# Mutational analysis of a nanobody designed against a YjbQ family protein

The target is a YjbQ family protein from Thermoprotei.

Target sequence: MKVLRIEEIRFLTYGPNKLFDITERATRLALGVAEGVLLLQAIGSTGALLLLPRNRGVLESYEHDLWDLVETLGWRHPGNAYAHLRSTLIGTTLALPIVGGEIPLNGAGIFFLENQPAMNRRRTVVAAVLTTSTL

Starting nanobody, numbered sequentially along the chain: EVQLVESGGGLVQPGGSLRLSCAASGFTISSDTMHWVRQAPGKGLEWIGRIDTGGTTSYAPSLKSLVTISRDNSKNTLYLQMNSLRAEDTATYYCVRVNKGYDTSFSYHWGQGTTVTVSS

All structures and outcomes are computed predictions and may not reflect real binding.

## 1. His35→Val + Lys100→Thr

His35→Val + Lys100→Thr is predicted to make the binder stickier toward the target. In the parent, CDR1 His35 rests against target Tyr14, and CDR3 Lys100 against target Tyr14 and Phe20. Val35 makes no lasting contact, while Thr100 hydrogen-bonds through its backbone to target Arg56. Binder Arg50 also no longer crowds target Lys18, so reduced charge repulsion may contribute. Both mutations are carried forward, their separate effects unresolved.

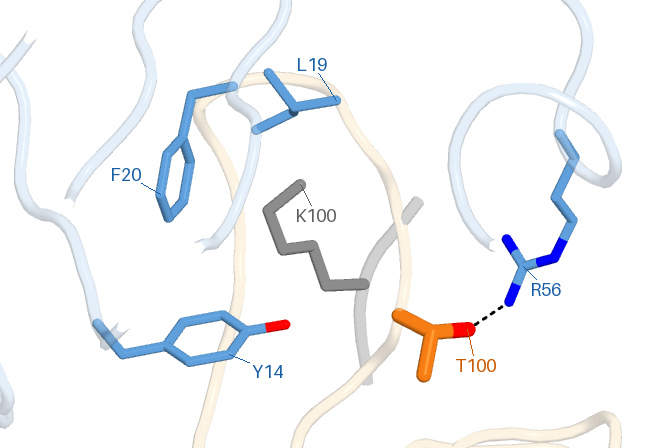
Lys100→Thr, with the old side chain in gray, the new one in orange, and target Tyr14, Leu19, Phe20 and Arg56 in blue. Each close-up shows one of several predicted models, with close polar atoms joined by dashes; the text follows the consensus of the predictions, so the two can differ.

## 2. Arg50→Asp + Phe106→Glu

Here Arg50→Asp + Phe106→Glu sharply lowers predicted binding. The parent's CDR2 Arg50 hydrogen-bonds to the backbone of target Pro16 and Asn17 and forms a salt bridge with target Glu63. CDR3 Phe106 lies against target Leu12, Thr13, Tyr14 and Phe20. The variant cannot be placed reliably, but carboxylates would plausibly repel Glu63 and suit the largely nonpolar patch poorly. The parent is retained.

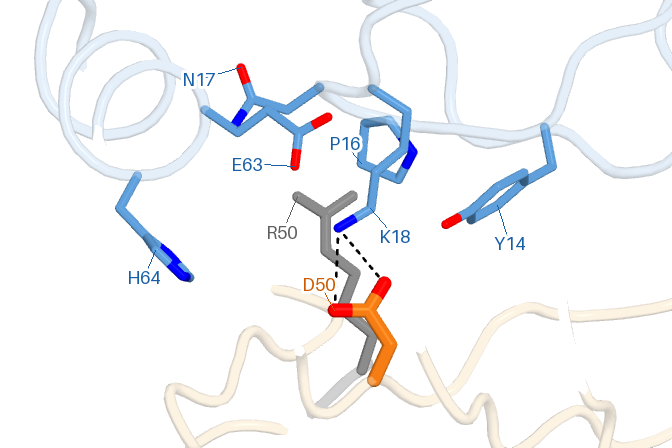
Arg50→Asp, with target Pro16, Asn17, Lys18 and Glu63 among the residues shown.

## 3. Thr53→Glu + Gly54→Asn

Set against the parent, the Thr53→Glu + Gly54→Asn variant is a weaker predicted binder. In CDR2, Thr53 hydrogen-bonds to target Glu60, which binder Gly54 only grazes. The variant's binding geometry is uncertain, so repulsion between the new glutamate and Glu60 is only an inference, and losing glycine's flexibility could also matter. Neither mutation is kept.

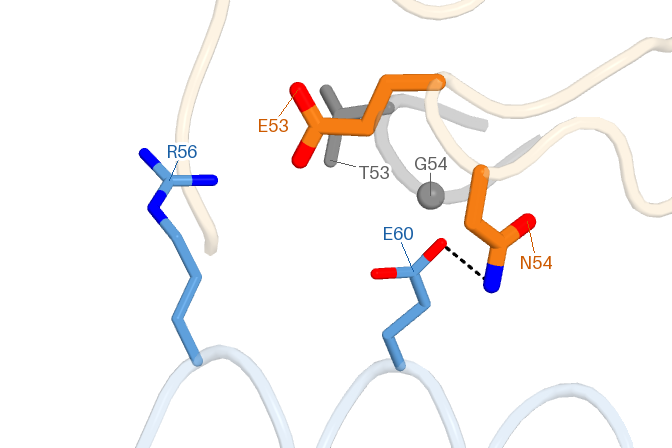
Thr53→Glu + Gly54→Asn, shown with target Arg56 and Glu60.

## 4. Thr104→Leu

The Thr104→Leu variant's modelled grip on the target is tighter than before. CDR3 Thr104 touches target Phe11, whereas leucine also reaches target Phe20 and Ile22. The larger, nonpolar side chain probably covers this hydrophobic patch more fully. Nearby, binder Gly101 gains a backbone hydrogen bond to target Lys18, and binder Thr100 loses its bond to target Arg56. Leu104 is carried forward.

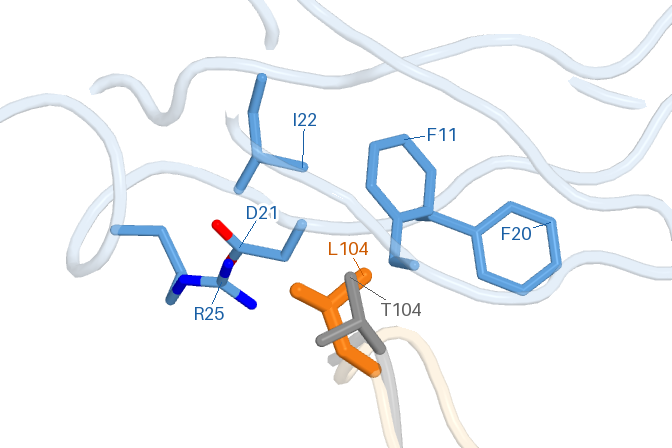
Thr104→Leu, shown with target Phe11, Phe20, Asp21, Ile22 and Arg25.

## 5. Ser58→Tyr + Tyr102→Phe

If Ser58→Tyr + Tyr102→Phe is applied, binding is expected to go up. CDR2 Ser58 scarcely reaches target Trp67, while tyrosine lies against both that ring and target Asn17.

In CDR3, Tyr102 contacts target Lys18, Leu19, Arg56, Leu59 and Glu63, with hydrogen bonds to Glu63 and the backbones of target Asp21 and Glu60. Phe102 holds no stable contact, although binder Asp103 gains a salt bridge to target Arg25. The new packing at position 58 may help outweigh these losses, but this design does not separate the mutations. Both are kept.

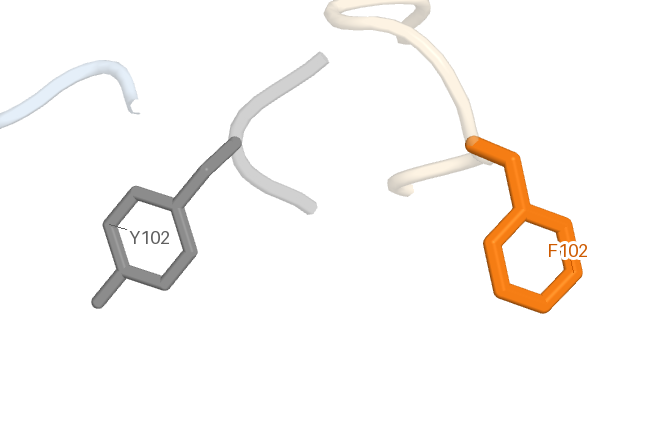
Tyr102→Phe, with the old binder overlaid on the new pose and no target residue close enough to draw.

## 6. Phe106→Met

Phe106→Met leaves the binder less sticky toward the target in the prediction. Methionine preserves this CDR3 position's contacts with target Leu12, Thr13 and Tyr14 but misses Phe20, suggesting that a flexible chain fills the site less well than a broad ring. Binder Asp103 also loses its salt bridge, and binder Tyr108 its hydrogen bond to the backbone of target Met119. Phe106 stays.

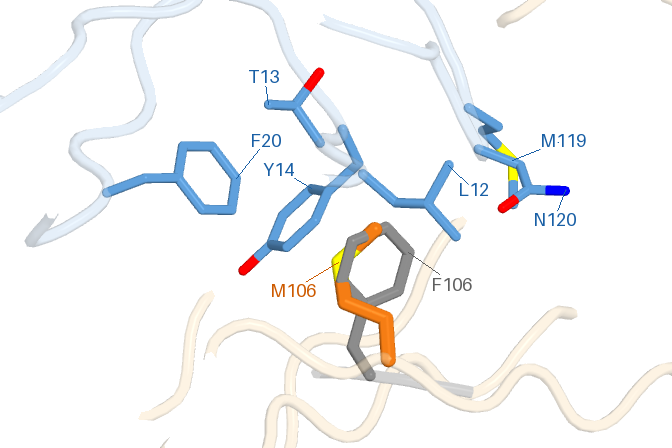
Phe106→Met, with target Leu12, Thr13, Tyr14 and Phe20 among the residues shown.

## 7. Asp52→Thr + Thr56→Tyr

Here Asp52→Thr + Thr56→Tyr raises predicted binding. In CDR2, Asp52 sits near the similarly charged target Glu63, whereas neutral Thr52 makes no persistent contact. Binder Tyr56, like the threonine it replaces, leans on target His64. Relief of repulsion and a broader packing surface could both help.

CDR3 also resettles: Phe102 meets target Leu19 and pairs backbone to backbone with target Asp21, Gly101 bonds to target Lys18, and Asp103 releases target Arg25. Both mutations are carried forward.

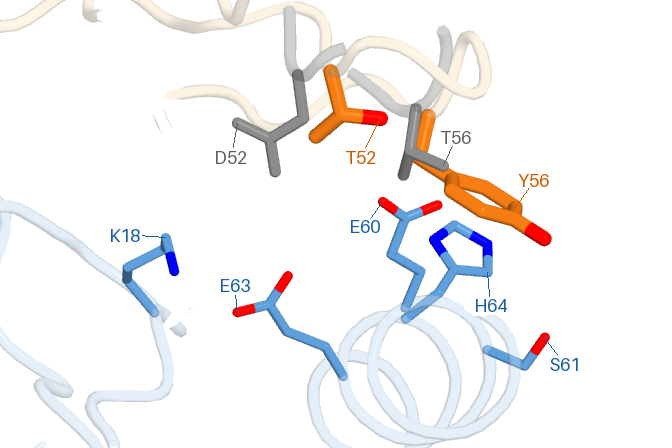
Asp52→Thr + Thr56→Tyr, shown with target Lys18, Glu60, Ser61, Glu63 and His64.

## 8. Tyr108→Phe

The Tyr108→Phe variant is predicted to bind about as well as the parent. CDR3 Tyr108 rests on target Met119 and hydrogen-bonds to its backbone. Phenylalanine gives up that bond but contacts target Tyr14 and Asn120 as well as Met119, which may compensate. The parent keeps Tyr108.

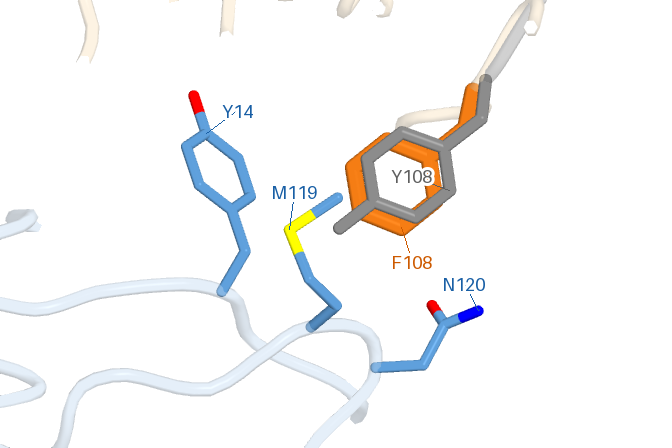
Tyr108→Phe, shown with target Tyr14, Met119 and Asn120.

## 9. Tyr58→Arg + Asp103→Asn

With Tyr58→Arg + Asp103→Asn, the computed grip is far looser than before. Binder Tyr58 lies against target Asn17, His64 and Trp67 and hydrogen-bonds to the His64 backbone. Arginine keeps that bond and the Trp67 contact and adds a salt bridge to target Asp68, but loses the other packing. Binder Asp103 only brushes target Phe20, and Asn103 has no stable partner.

Hydrogen bonds from binder Arg50 and Gly101 to the target's Pro16–Lys18 stretch also disappear. The new salt bridge apparently cannot offset these losses, and both mutations are dropped.

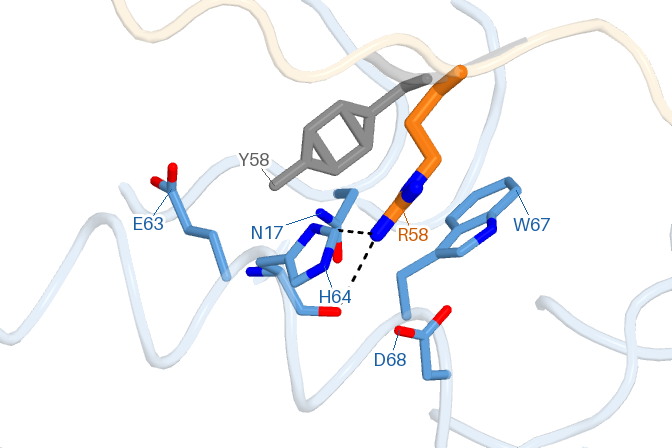
Tyr58→Arg, shown with target Asn17, Glu63, His64, Trp67 and Asp68.

## 10. Val98→Asp + Phe102→Lys

If Val98→Asp + Phe102→Lys is introduced, binding is expected to go down. In CDR3, Asp98 retains valine's contact with target Tyr14 and adds a hydrogen bond to it. Binder Phe102 contacts target Leu19, Arg56, Leu59 and Glu60 and the Asp21 backbone, whereas lysine abandons these and sits near positively charged target Arg54. Lost packing, repulsion and the cost of partly burying aspartate are all possible causes. The parent is retained.

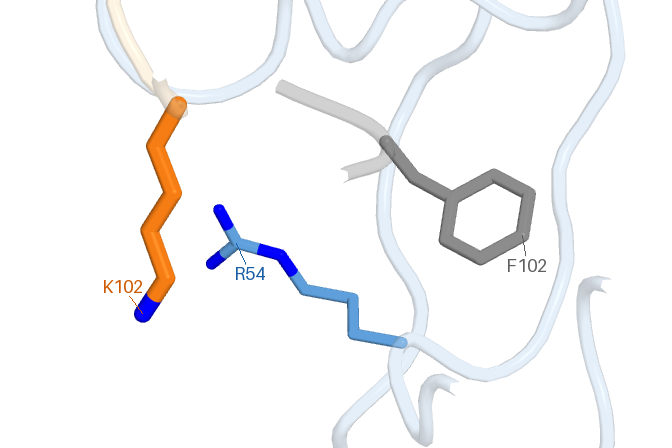
Phe102→Lys, shown with target Arg54 and the old binder overlaid on the new pose.

## 11. Tyr56→Lys

Tyr56→Lys is predicted to make the binder less sticky. Lysine at this CDR2 position still lies against target His64 and adds a hydrogen bond to it, so the contacts alone do not explain the decline. A rigid aromatic face may suit the histidine better than a flexible, charged chain. Tyr56 stays.

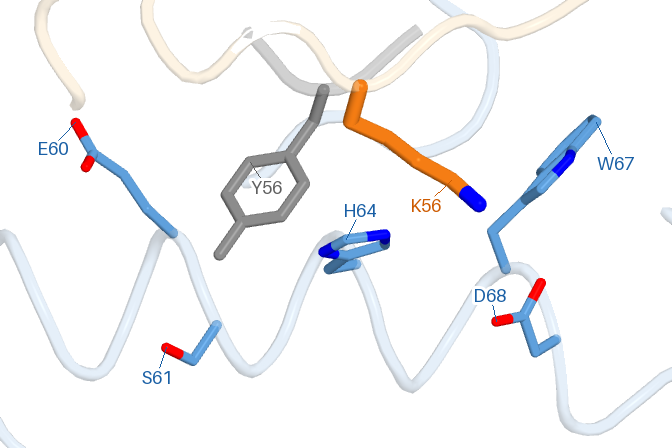
Tyr56→Lys, shown with target Glu60, Ser61, His64, Trp67 and Asp68.

## 12. Tyr56→Leu + Gly101→Tyr

Here Tyr56→Leu + Gly101→Tyr lowers modelled binding. Binder Leu56 maintains contact with target His64, though without a ring. In CDR3, Tyr101 leans on target Arg56 but lacks glycine's backbone hydrogen bond to target Lys18, perhaps because a side chain alters the loop's shape. Either mutation could be responsible, and neither is kept.

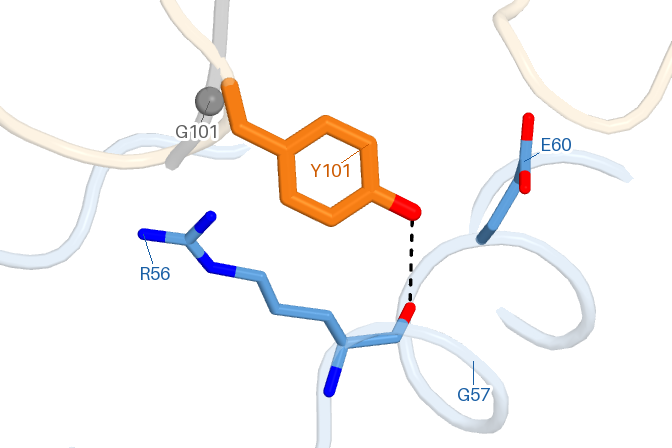
Gly101→Tyr, shown with target Arg56, Gly57 and Glu60.

## 13. Tyr56→Ser + Thr100→Met

Compared with the parent, the Tyr56→Ser + Thr100→Met variant is a much weaker predicted binder. Binder Ser56 loses tyrosine's contact with target His64, probably because it is too short. Binder Thr100 has no stable partner in the parent, while methionine reaches target Tyr14 and Lys18. Framework Val37 also separates from target Met119. The result fits a need for bulk at binder position 56, although Met100 may share the blame. Both mutations are discarded.

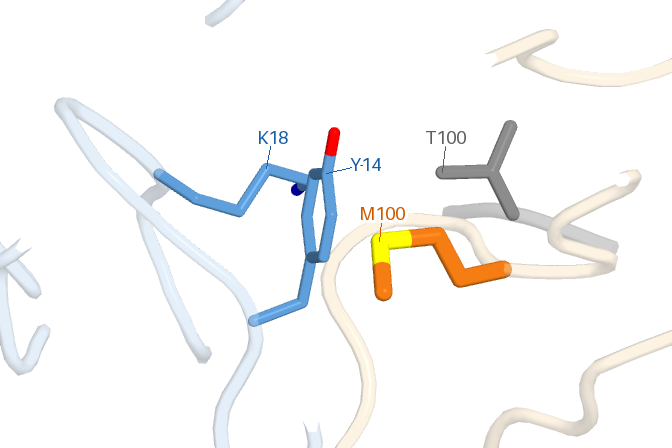
Thr100→Met, shown with target Tyr14 and Lys18.

## 14. Tyr58→Leu

The Tyr58→Leu variant's predicted grip is looser than the parent's. Leucine still touches target Asn17 and Trp67 but loses both the packing against target His64 and the hydrogen bond to its backbone. Hydrophobic bulk alone therefore seems insufficient at this CDR2 position, where tyrosine offers both a ring and a hydroxyl. Tyr58 stays.

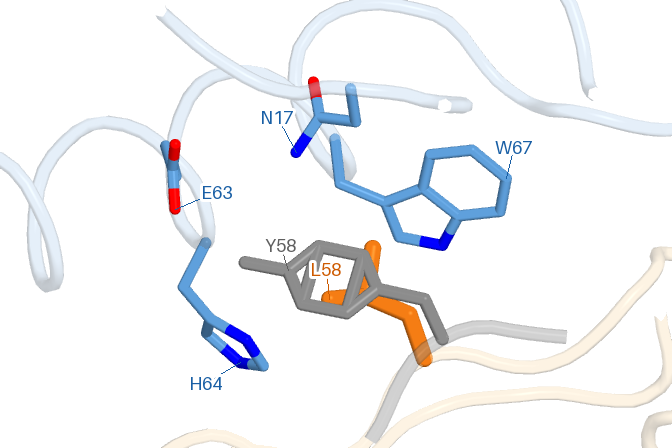
Tyr58→Leu, shown with target Asn17, Glu63, His64 and Trp67.

## 15. Arg50→Met + Tyr59→Gly

If Arg50→Met + Tyr59→Gly is applied, binding is expected to fall. Binder Met50 only skims target Pro16 and Asn17 and cannot donate arginine's hydrogen bonds to their backbone. Binder Tyr58 also loses its contact with Asn17. CDR2 position 59 hardly meets target Trp67 as either tyrosine or glycine, so the missing bonds are the likelier cause, though glycine may loosen the binder locally. The parent is retained.

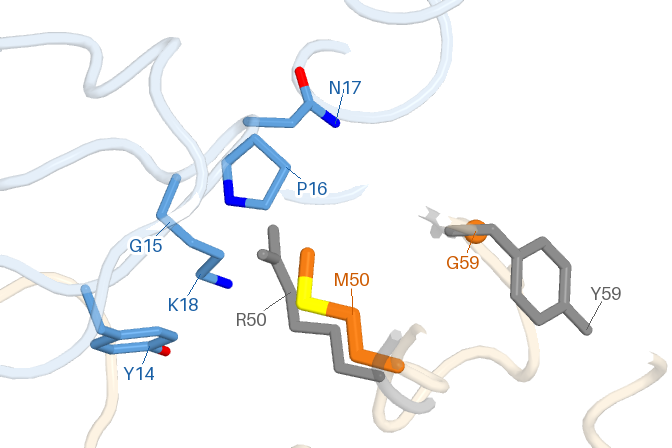
Arg50→Met + Tyr59→Gly, shown with target Tyr14 through Lys18.

## 16. Tyr58→Gln + Phe102→Leu

Tyr58→Gln + Phe102→Leu renders the binder less sticky in the prediction. Binder Gln58 keeps contact with target Trp67 but not Asn17 or His64. Binder Leu102 loses phenylalanine's packing and its backbone pairing with target Asp21, and neighbouring Gly101 no longer bonds to target Lys18. Removing either ring could account for the decline. Neither mutation is kept.

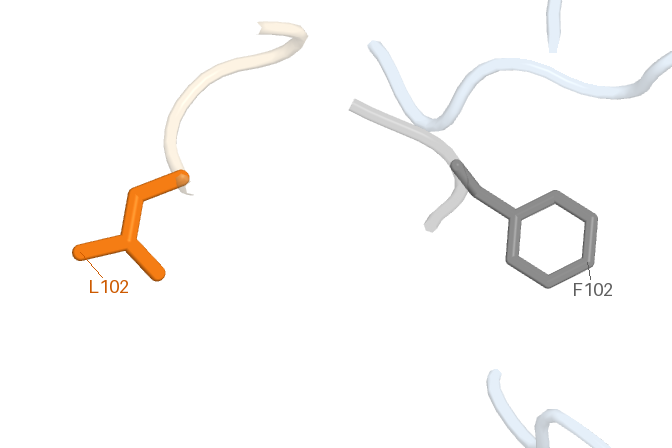
Phe102→Leu, with the old binder overlaid on the new pose and no target residue near enough to show.

## Best design

Design 7 is the best overall, combining His35→Val + Asp52→Thr + Thr56→Tyr + Ser58→Tyr + Lys100→Thr + Tyr102→Phe + Thr104→Leu. It is predicted to bind far better than the starting nanobody, with moderate confidence in the modelled interface.

Final sequence: EVQLVESGGGLVQPGGSLRLSCAASGFTISSDTMVWVRQAPGKGLEWIGRITTGGYTYYAPSLKSLVTISRDNSKNTLYLQMNSLRAEDTATYYCVRVNTGFDLSFSYHWGQGTTVTVSS

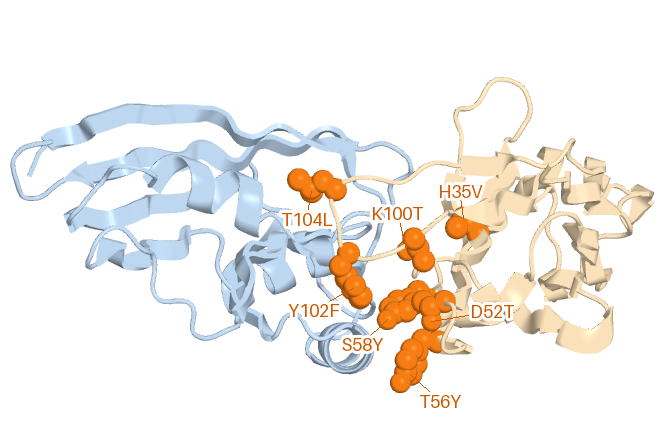
The final complex, with the target in pale blue, the binder in pale orange and side chains that differ from the start as orange spheres.

## What the target wants from a binder

In CDR2, the predictions favor tyrosine at positions 56 and 58, facing the target helix that carries His64 and Trp67. Single mutations support both choices. Evidence from paired mutations also favors Arg50 as a hydrogen-bond donor to the backbone of target Pro16 and Asn17.

In CDR3, they favor nonpolar bulk, with Leu104 over target Phe11, Phe20 and Ile22, and Phe106 spanning target Leu12, Thr13, Tyr14 and Phe20. Gly101 and an aromatic residue at 102 appear to suit backbone bonding to target Lys18 and Asp21, although neither position is tested alone. Position 108 accepts tyrosine or phenylalanine against target Met119. The framework completes the interface, with Val37 and Trp110 also on Met119, Trp47 on target Pro16, and Pro61 on target Thr72, Leu73 and Tyr82.

The predictions argue against acidic CDR2 residues near target Glu60 and Glu63, and against replacing the rings at binder positions 56, 58, 102 and 106 with small, flexible or charged side chains, even where the replacement offers a new hydrogen bond or salt bridge.